# Nanobody mutations against an archaeal polymerase nucleotidyl transferase domain-containing protein

Target sequence: MDKNELIIKLKEFKQQIIKKYGVKKIILFGSYSKDIASEDSDVDLIIVGDFKDKGNLHRAPIFYKEWHLVQNIDLPVDIICYTSEEFEKLKNQITIVKEAVEEGMEI

Starting nanobody, numbered sequentially along the chain: QVQLQESGGGLVQAGGSLRLSCAVSGITSIPKNAYWYRQAPGKQRELVAIISLTGVIVYADSAKGRFTISRDNTKNTVYLQMDNLKPEDTAVYYCNANVDSRQYWGQGTQVTVSS

All structures and binding effects described here were computed, and none was measured at the bench.

## 1. Tyr35 to Val

Changing Tyr35 to Val in CDR1 ranked worse than the starting design, which served as the reference. The tyrosine had rested against the target's His68, and with valine the nanobody could not be placed reliably. The shorter side chain probably failed to reach the histidine ring.

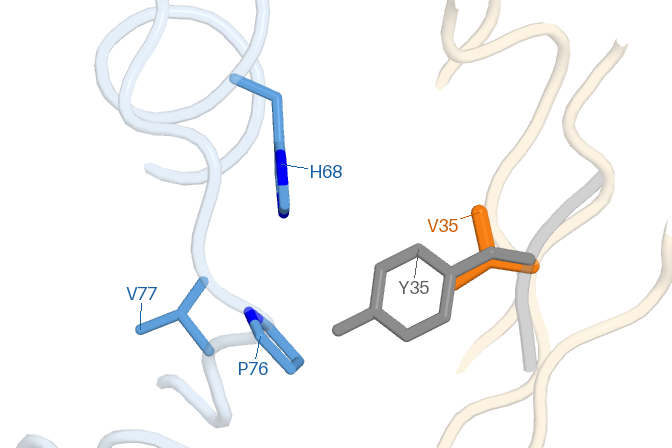
Tyr35 to Val, with the old side chain in gray, the new one in orange, and target His68, Pro76 and Val77 in blue. Only one of the repeated predictions is pictured each time, with dashes for its possible hydrogen bonds; the text counts only contacts that most of the models share.

## 2. Lys32 to Leu, Tyr35 to Phe, Val56 to Ala

Together, these mutations were predicted to diminish binding greatly. Lys32 had formed salt bridges with target Asp42, Asp44 and Asp78, while the nanobody's Val56 lay against target Leu57, Ala60, Pro61 and Tyr64. The mutant gave up a positive charge, a hydroxyl and some hydrophobic bulk at once, so its uncertain placement could not be traced to one change.

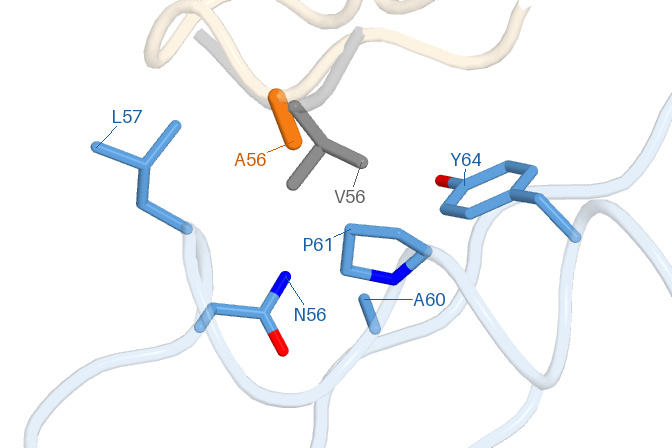
Val56 to Ala, overlaid on the reference pose, with target Leu57, Ala60, Pro61 and Tyr64.

## 3. Asn33 to Ser, Gly55 to Arg, Asn96 to Asp

This mutant came out far behind in the prediction and had no dependable binding mode. In the reference, Asn33 hydrogen-bonded to the backbone of target Val77, Gly55 grazed target Leu57, and Asn96 made no consistent contact. Serine may have been too short for that bond, or arginine too bulky in place of glycine.

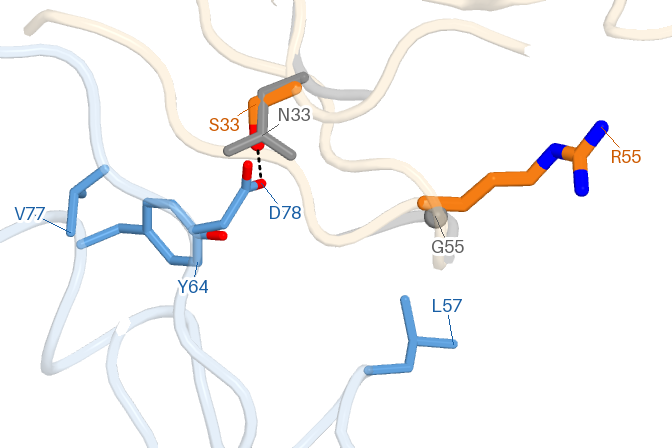
Asn33 to Ser and Gly55 to Arg, with target Leu57, Tyr64, Val77 and Asp78.

## 4. Tyr59 to Phe

Tyr59 to Phe left predicted binding about the same and was not kept. Either ring at this CDR2 position only brushed target Leu69, suggesting that the hydroxyl mattered little. The nanobody's Leu47 lost its contact with the same target leucine at no evident cost.

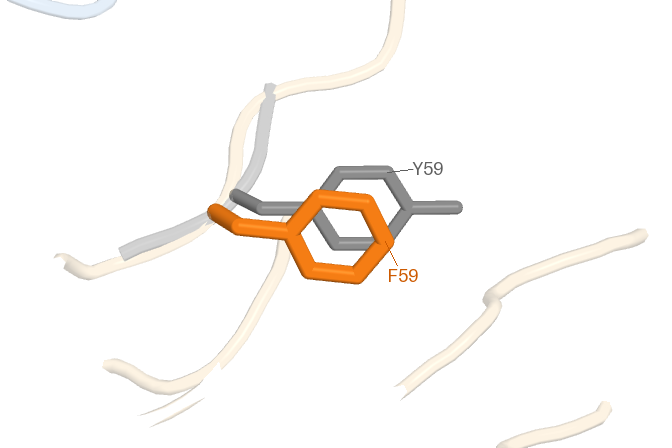
Tyr59 to Phe, with no target residue near enough to draw.

## 5. Val56 to Tyr

With Val56 to Tyr, the modelled interaction got much weaker. Valine had fitted against the helical patch formed by target Leu57, Ala60, Pro61 and Tyr64, whereas tyrosine gave no trustworthy complex. This largely nonpolar surface probably had too little room for an aromatic ring.

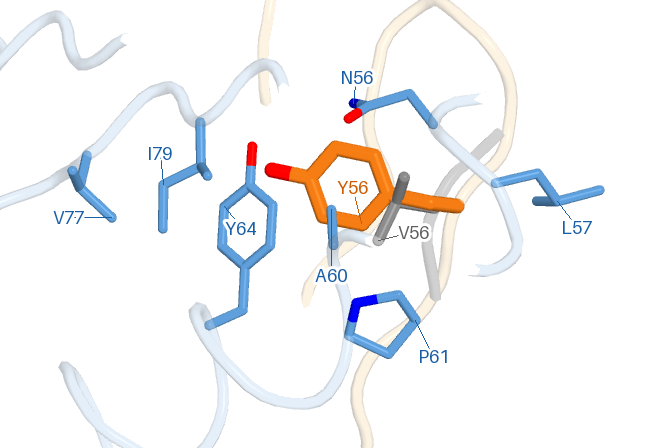
Val56 to Tyr, overlaid on the reference pose, with target Leu57, Ala60, Pro61 and Tyr64.

## 6. Asn98 to Leu

Asn98 to Leu in CDR3 ranked level with the reference, which stayed in place. Asparagine had touched and hydrogen-bonded to target Asp42. Leucine lost the bond but lay against both that aspartate and target Pro76, so added nonpolar contact may have offset the loss.

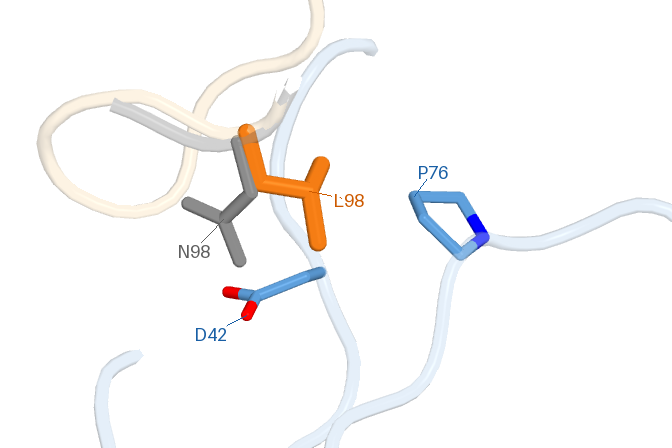
Asn98 to Leu beside target Asp42 and Pro76.

## 7. Val58 to Asp

Val58 to Asp was expected to reduce affinity sharply. The CDR2 valine had nestled against target Pro61, Tyr64 and Lys65, and the mutant found no convincing orientation. Despite the nearby lysine, a carboxylate was probably a poor substitute, since shielding a charge from water is costly.

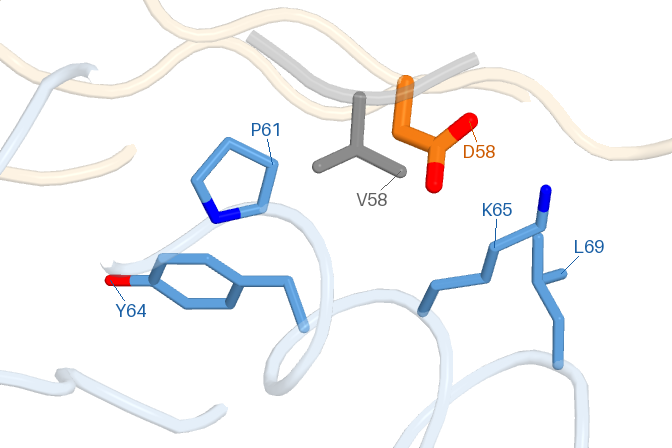
Val58 to Asp with target Pro61, Tyr64, Lys65 and Leu69.

## 8. Ser52 to Arg, Asn98 to Tyr, Arg102 to Leu

This combination ranked far worse, and its position on the target was unresolved. Previously, the nanobody's Ser52 had skimmed target Tyr64, while its Asn98 and Arg102 hydrogen-bonded to target Asp42 and Ser38, respectively. Crowding by the larger side chains and loss of those bonds were both plausible causes.

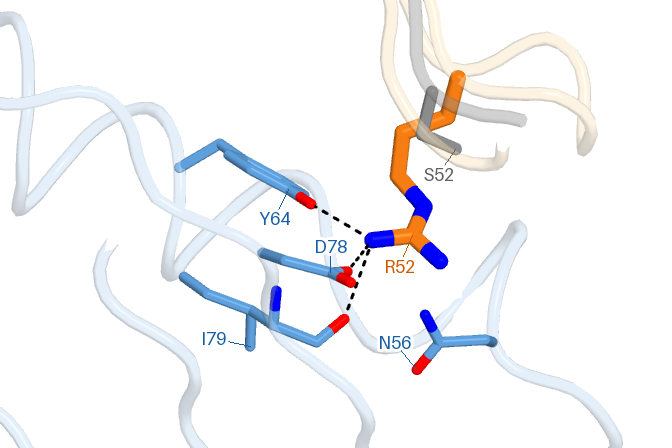
Ser52 to Arg with target Asn56, Tyr64, Asp78 and Ile79.

## 9. Asn98 to Val

Asn98 to Val was predicted to boost binding greatly, and this mutant became the reference. Valine traded the hydrogen bond to target Asp42 for contact with target Pro76, while still touching the aspartate. Leucine had reached the same partners without benefit, so contacts alone did not explain the gain. The compact, beta-branched valine may have fitted more closely or steadied CDR3.

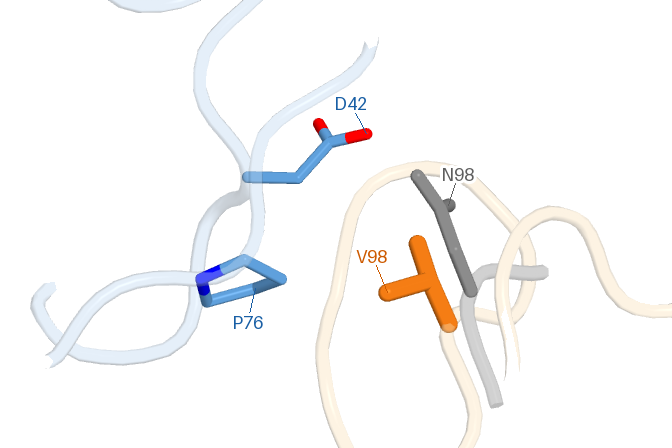
Asn98 to Val beside target Asp42 and Pro76.

## 10. Ser52 to Met, Tyr59 to Asn, Ser101 to Thr

Added to the Val98 reference, these mutations made the modelled interaction much weaker. Met52 leaned more fully on target Tyr64, Asn59 still grazed target Leu69, and Thr101 kept the backbone hydrogen bond with target Asp42.

Elsewhere in the nanobody, Lys32 lost its packing against target Asp78, and Ile50 against target Tyr64. Those losses may have outweighed the relief of a like-charge approach between nanobody Lys64 and target Lys65.

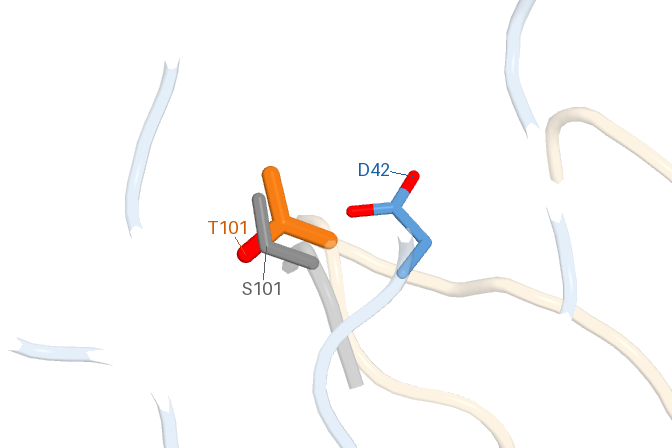
Ser101 to Thr beside target Asp42.

## 11. Ile30 to Pro, Thr54 to Glu, Ser101 to Gly

This mutant came out ahead in the prediction, and all three mutations joined Val98 in the reference. Where Thr54 had only brushed target Leu57, glutamate hydrogen-bonded to target Asn56, although it sat near the like-charged target Asp78. Gly101 preserved the backbone bond to target Asp42, and nanobody position 30 had no consistent contact before or after. The new bond or altered loop flexibility may have helped, but no mutation was tested alone.

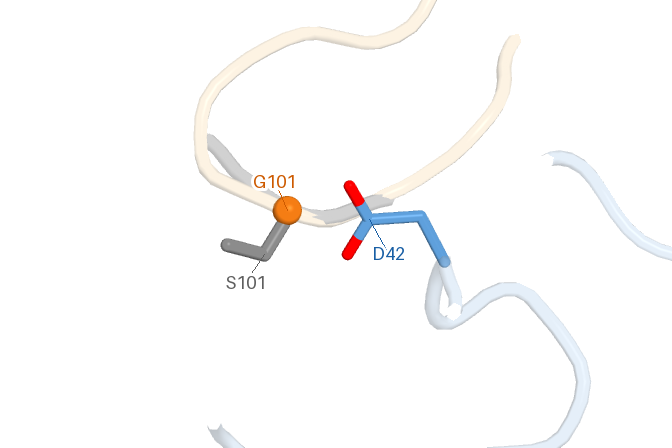
Ser101 to Gly beside target Asp42.

## 12. Gln103 to His

Gln103 to His ranked far worse than the new reference. Both CDR3 residues made a backbone hydrogen bond with target Asp40 and rested against it and target Pro76. The unchanged contacts left the drop unexplained.

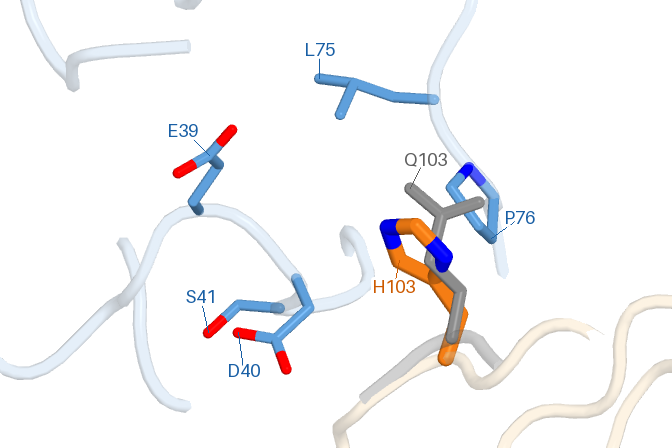
Gln103 to His with target Glu39, Asp40, Ser41, Leu75 and Pro76.

## 13. Val58 to Arg

Val58 to Arg was predicted to diminish binding severely. Valine had sat against target Pro61 and Lys65, and arginine yielded no reliable complex. Repulsion from the lysine was possible, but aspartate had also fared badly here, pointing instead to a need for a compact nonpolar side chain.

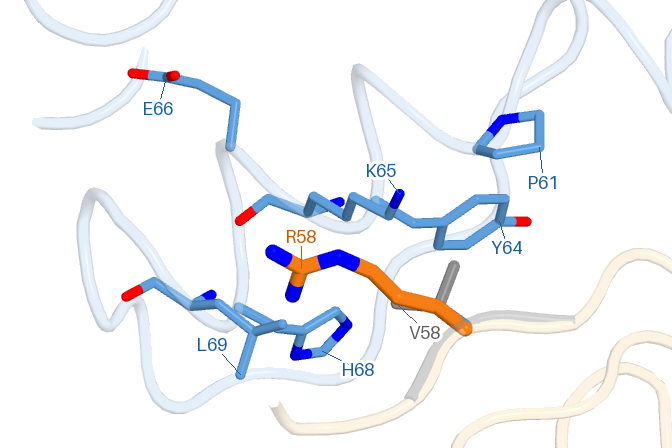
Val58 to Arg, overlaid on the reference pose, with target Pro61, Tyr64 and Lys65.

## 14. Lys32 to Arg, Asn33 to Arg, Ser52 to Ala

These mutations were expected to reduce affinity substantially. Arg32 kept the salt bridge to target Asp78 but lost those to target Asp42 and Asp44. Arg33 bridged to target Asp42 and Asp78 and retained the bond to the target's Val77 backbone, while exchanging a hydrogen bond to target Tyr64 for packing. Ala52 lost serine's faint touch on that tyrosine. The new salt bridges apparently could not replace the original arrangement, though individual effects remained unknown.

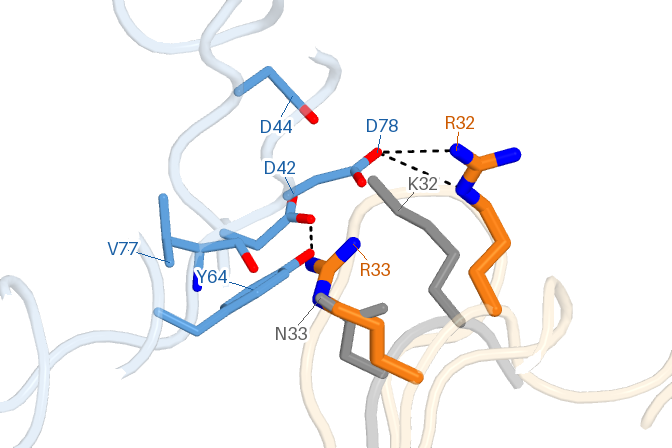
Lys32 to Arg and Asn33 to Arg, with target Asp42, Asp44, Tyr64, Val77 and Asp78.

## 15. Ile50 to Gly, Ser52 to Phe, Glu54 to Ile

This CDR2 mutant came out far behind in the prediction. Gly50 lost the contact with target His68, and Ile54 gave up the hydrogen bond to target Asn56, merely skimming target Leu57. Phe52 lay against target Tyr64 and His68, where serine had hardly reached the tyrosine.

Other nanobody residues changed partners too. Tyr35 gained a hydrogen bond to target His68 and Val58 met target Tyr64, but Asn33 lost its bond to that tyrosine, and Leu47 and Val56 parted from target Leu69 and Ala60, respectively. The added ring seemingly did not compensate for the wider disturbance.

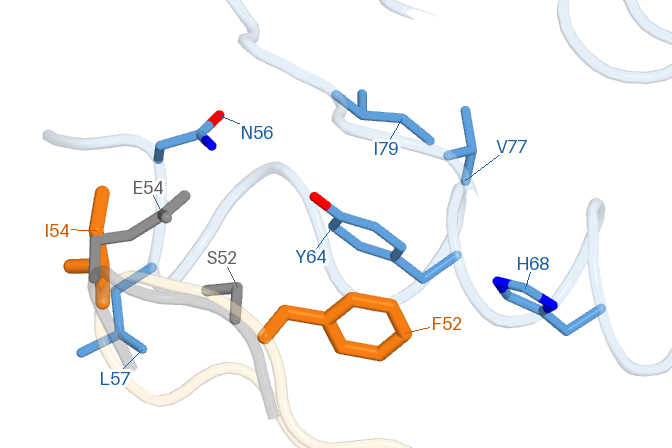
Ser52 to Phe and Glu54 to Ile, with target Asn56, Leu57, Tyr64 and His68.

## 16. Arg102 to Lys

Arg102 to Lys made little difference to the modelled interaction and was not carried forward. Arginine had formed a hydrogen bond with target Ser38 and a salt bridge with target Asp40, whereas lysine simply rested against the aspartate. Those polar links therefore seemed dispensable.

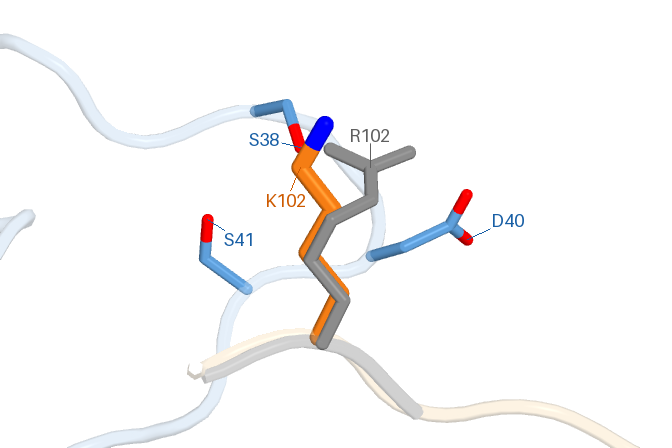
Arg102 to Lys with target Ser38, Asp40 and Ser41.

## 17. Pro31 to Ile, Val99 to Ile, Arg102 to Lys

This mutant ranked about the same as the reference and did not replace it. Nanobody positions 31 and 99 made no lasting target contact before or after, and Lys102 again only lay against target Asp40. The nanobody's Asn33 gained a hydrogen bond to target Asp78, with no net benefit.

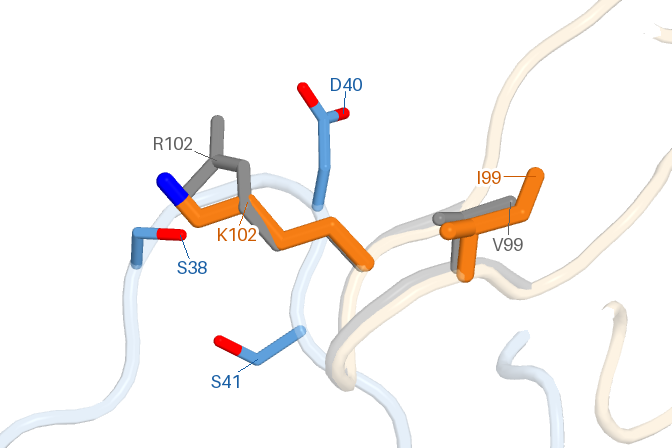
Val99 to Ile and Arg102 to Lys, with target Ser38, Asp40 and Ser41.

## Final design and what the predictions favored

The best design was mutant 11, carrying Ile30 to Pro, Thr54 to Glu, Asn98 to Val and Ser101 to Gly. It ranked far better than the start, and its interface was predicted with confidence.

Final sequence: QVQLQESGGGLVQAGGSLRLSCAVSGITSPPKNAYWYRQAPGKQRELVAIISLEGVIVYADSAKGRFTISRDNTKNTVYLQMDNLKPEDTAVYYCNAVVDGRQYWGQGTQVTVSS

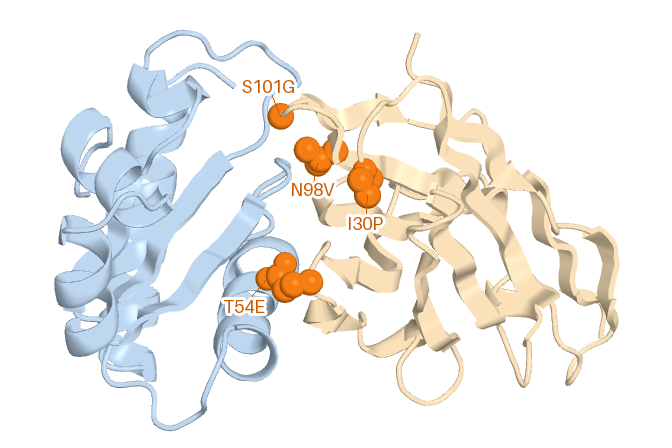
The final complex, with the target in pale blue, the nanobody in pale orange and the mutated side chains as orange spheres.

Against the target's helical face, from Leu57 to Leu69, the predictions favored a nonpolar nanobody surface: compact valines at 56 and 58, with Tyr35, Leu47 and Ile50 around target His68. At the acidic cluster of target Asp42, Asp44 and Asp78, the favored designs kept a positive Lys32, with Asn33 bonding to the target's Val77 backbone, although both were changed only in combinations.

In CDR3, valine at 98 beside target Pro76 gave the clearest predicted gain, which leucine did not match. Nanobody positions 101 and 103 bonded through their backbones to the target's acidic loop, with glutamine preferred over histidine at 103, while 102 accepted arginine or lysine.

The predictions argued against either charge at nanobody position 58, a bulky ring at 56 and a short side chain such as valine at 35. Extra contacts gained at the expense of established ones were no assurance of a better design.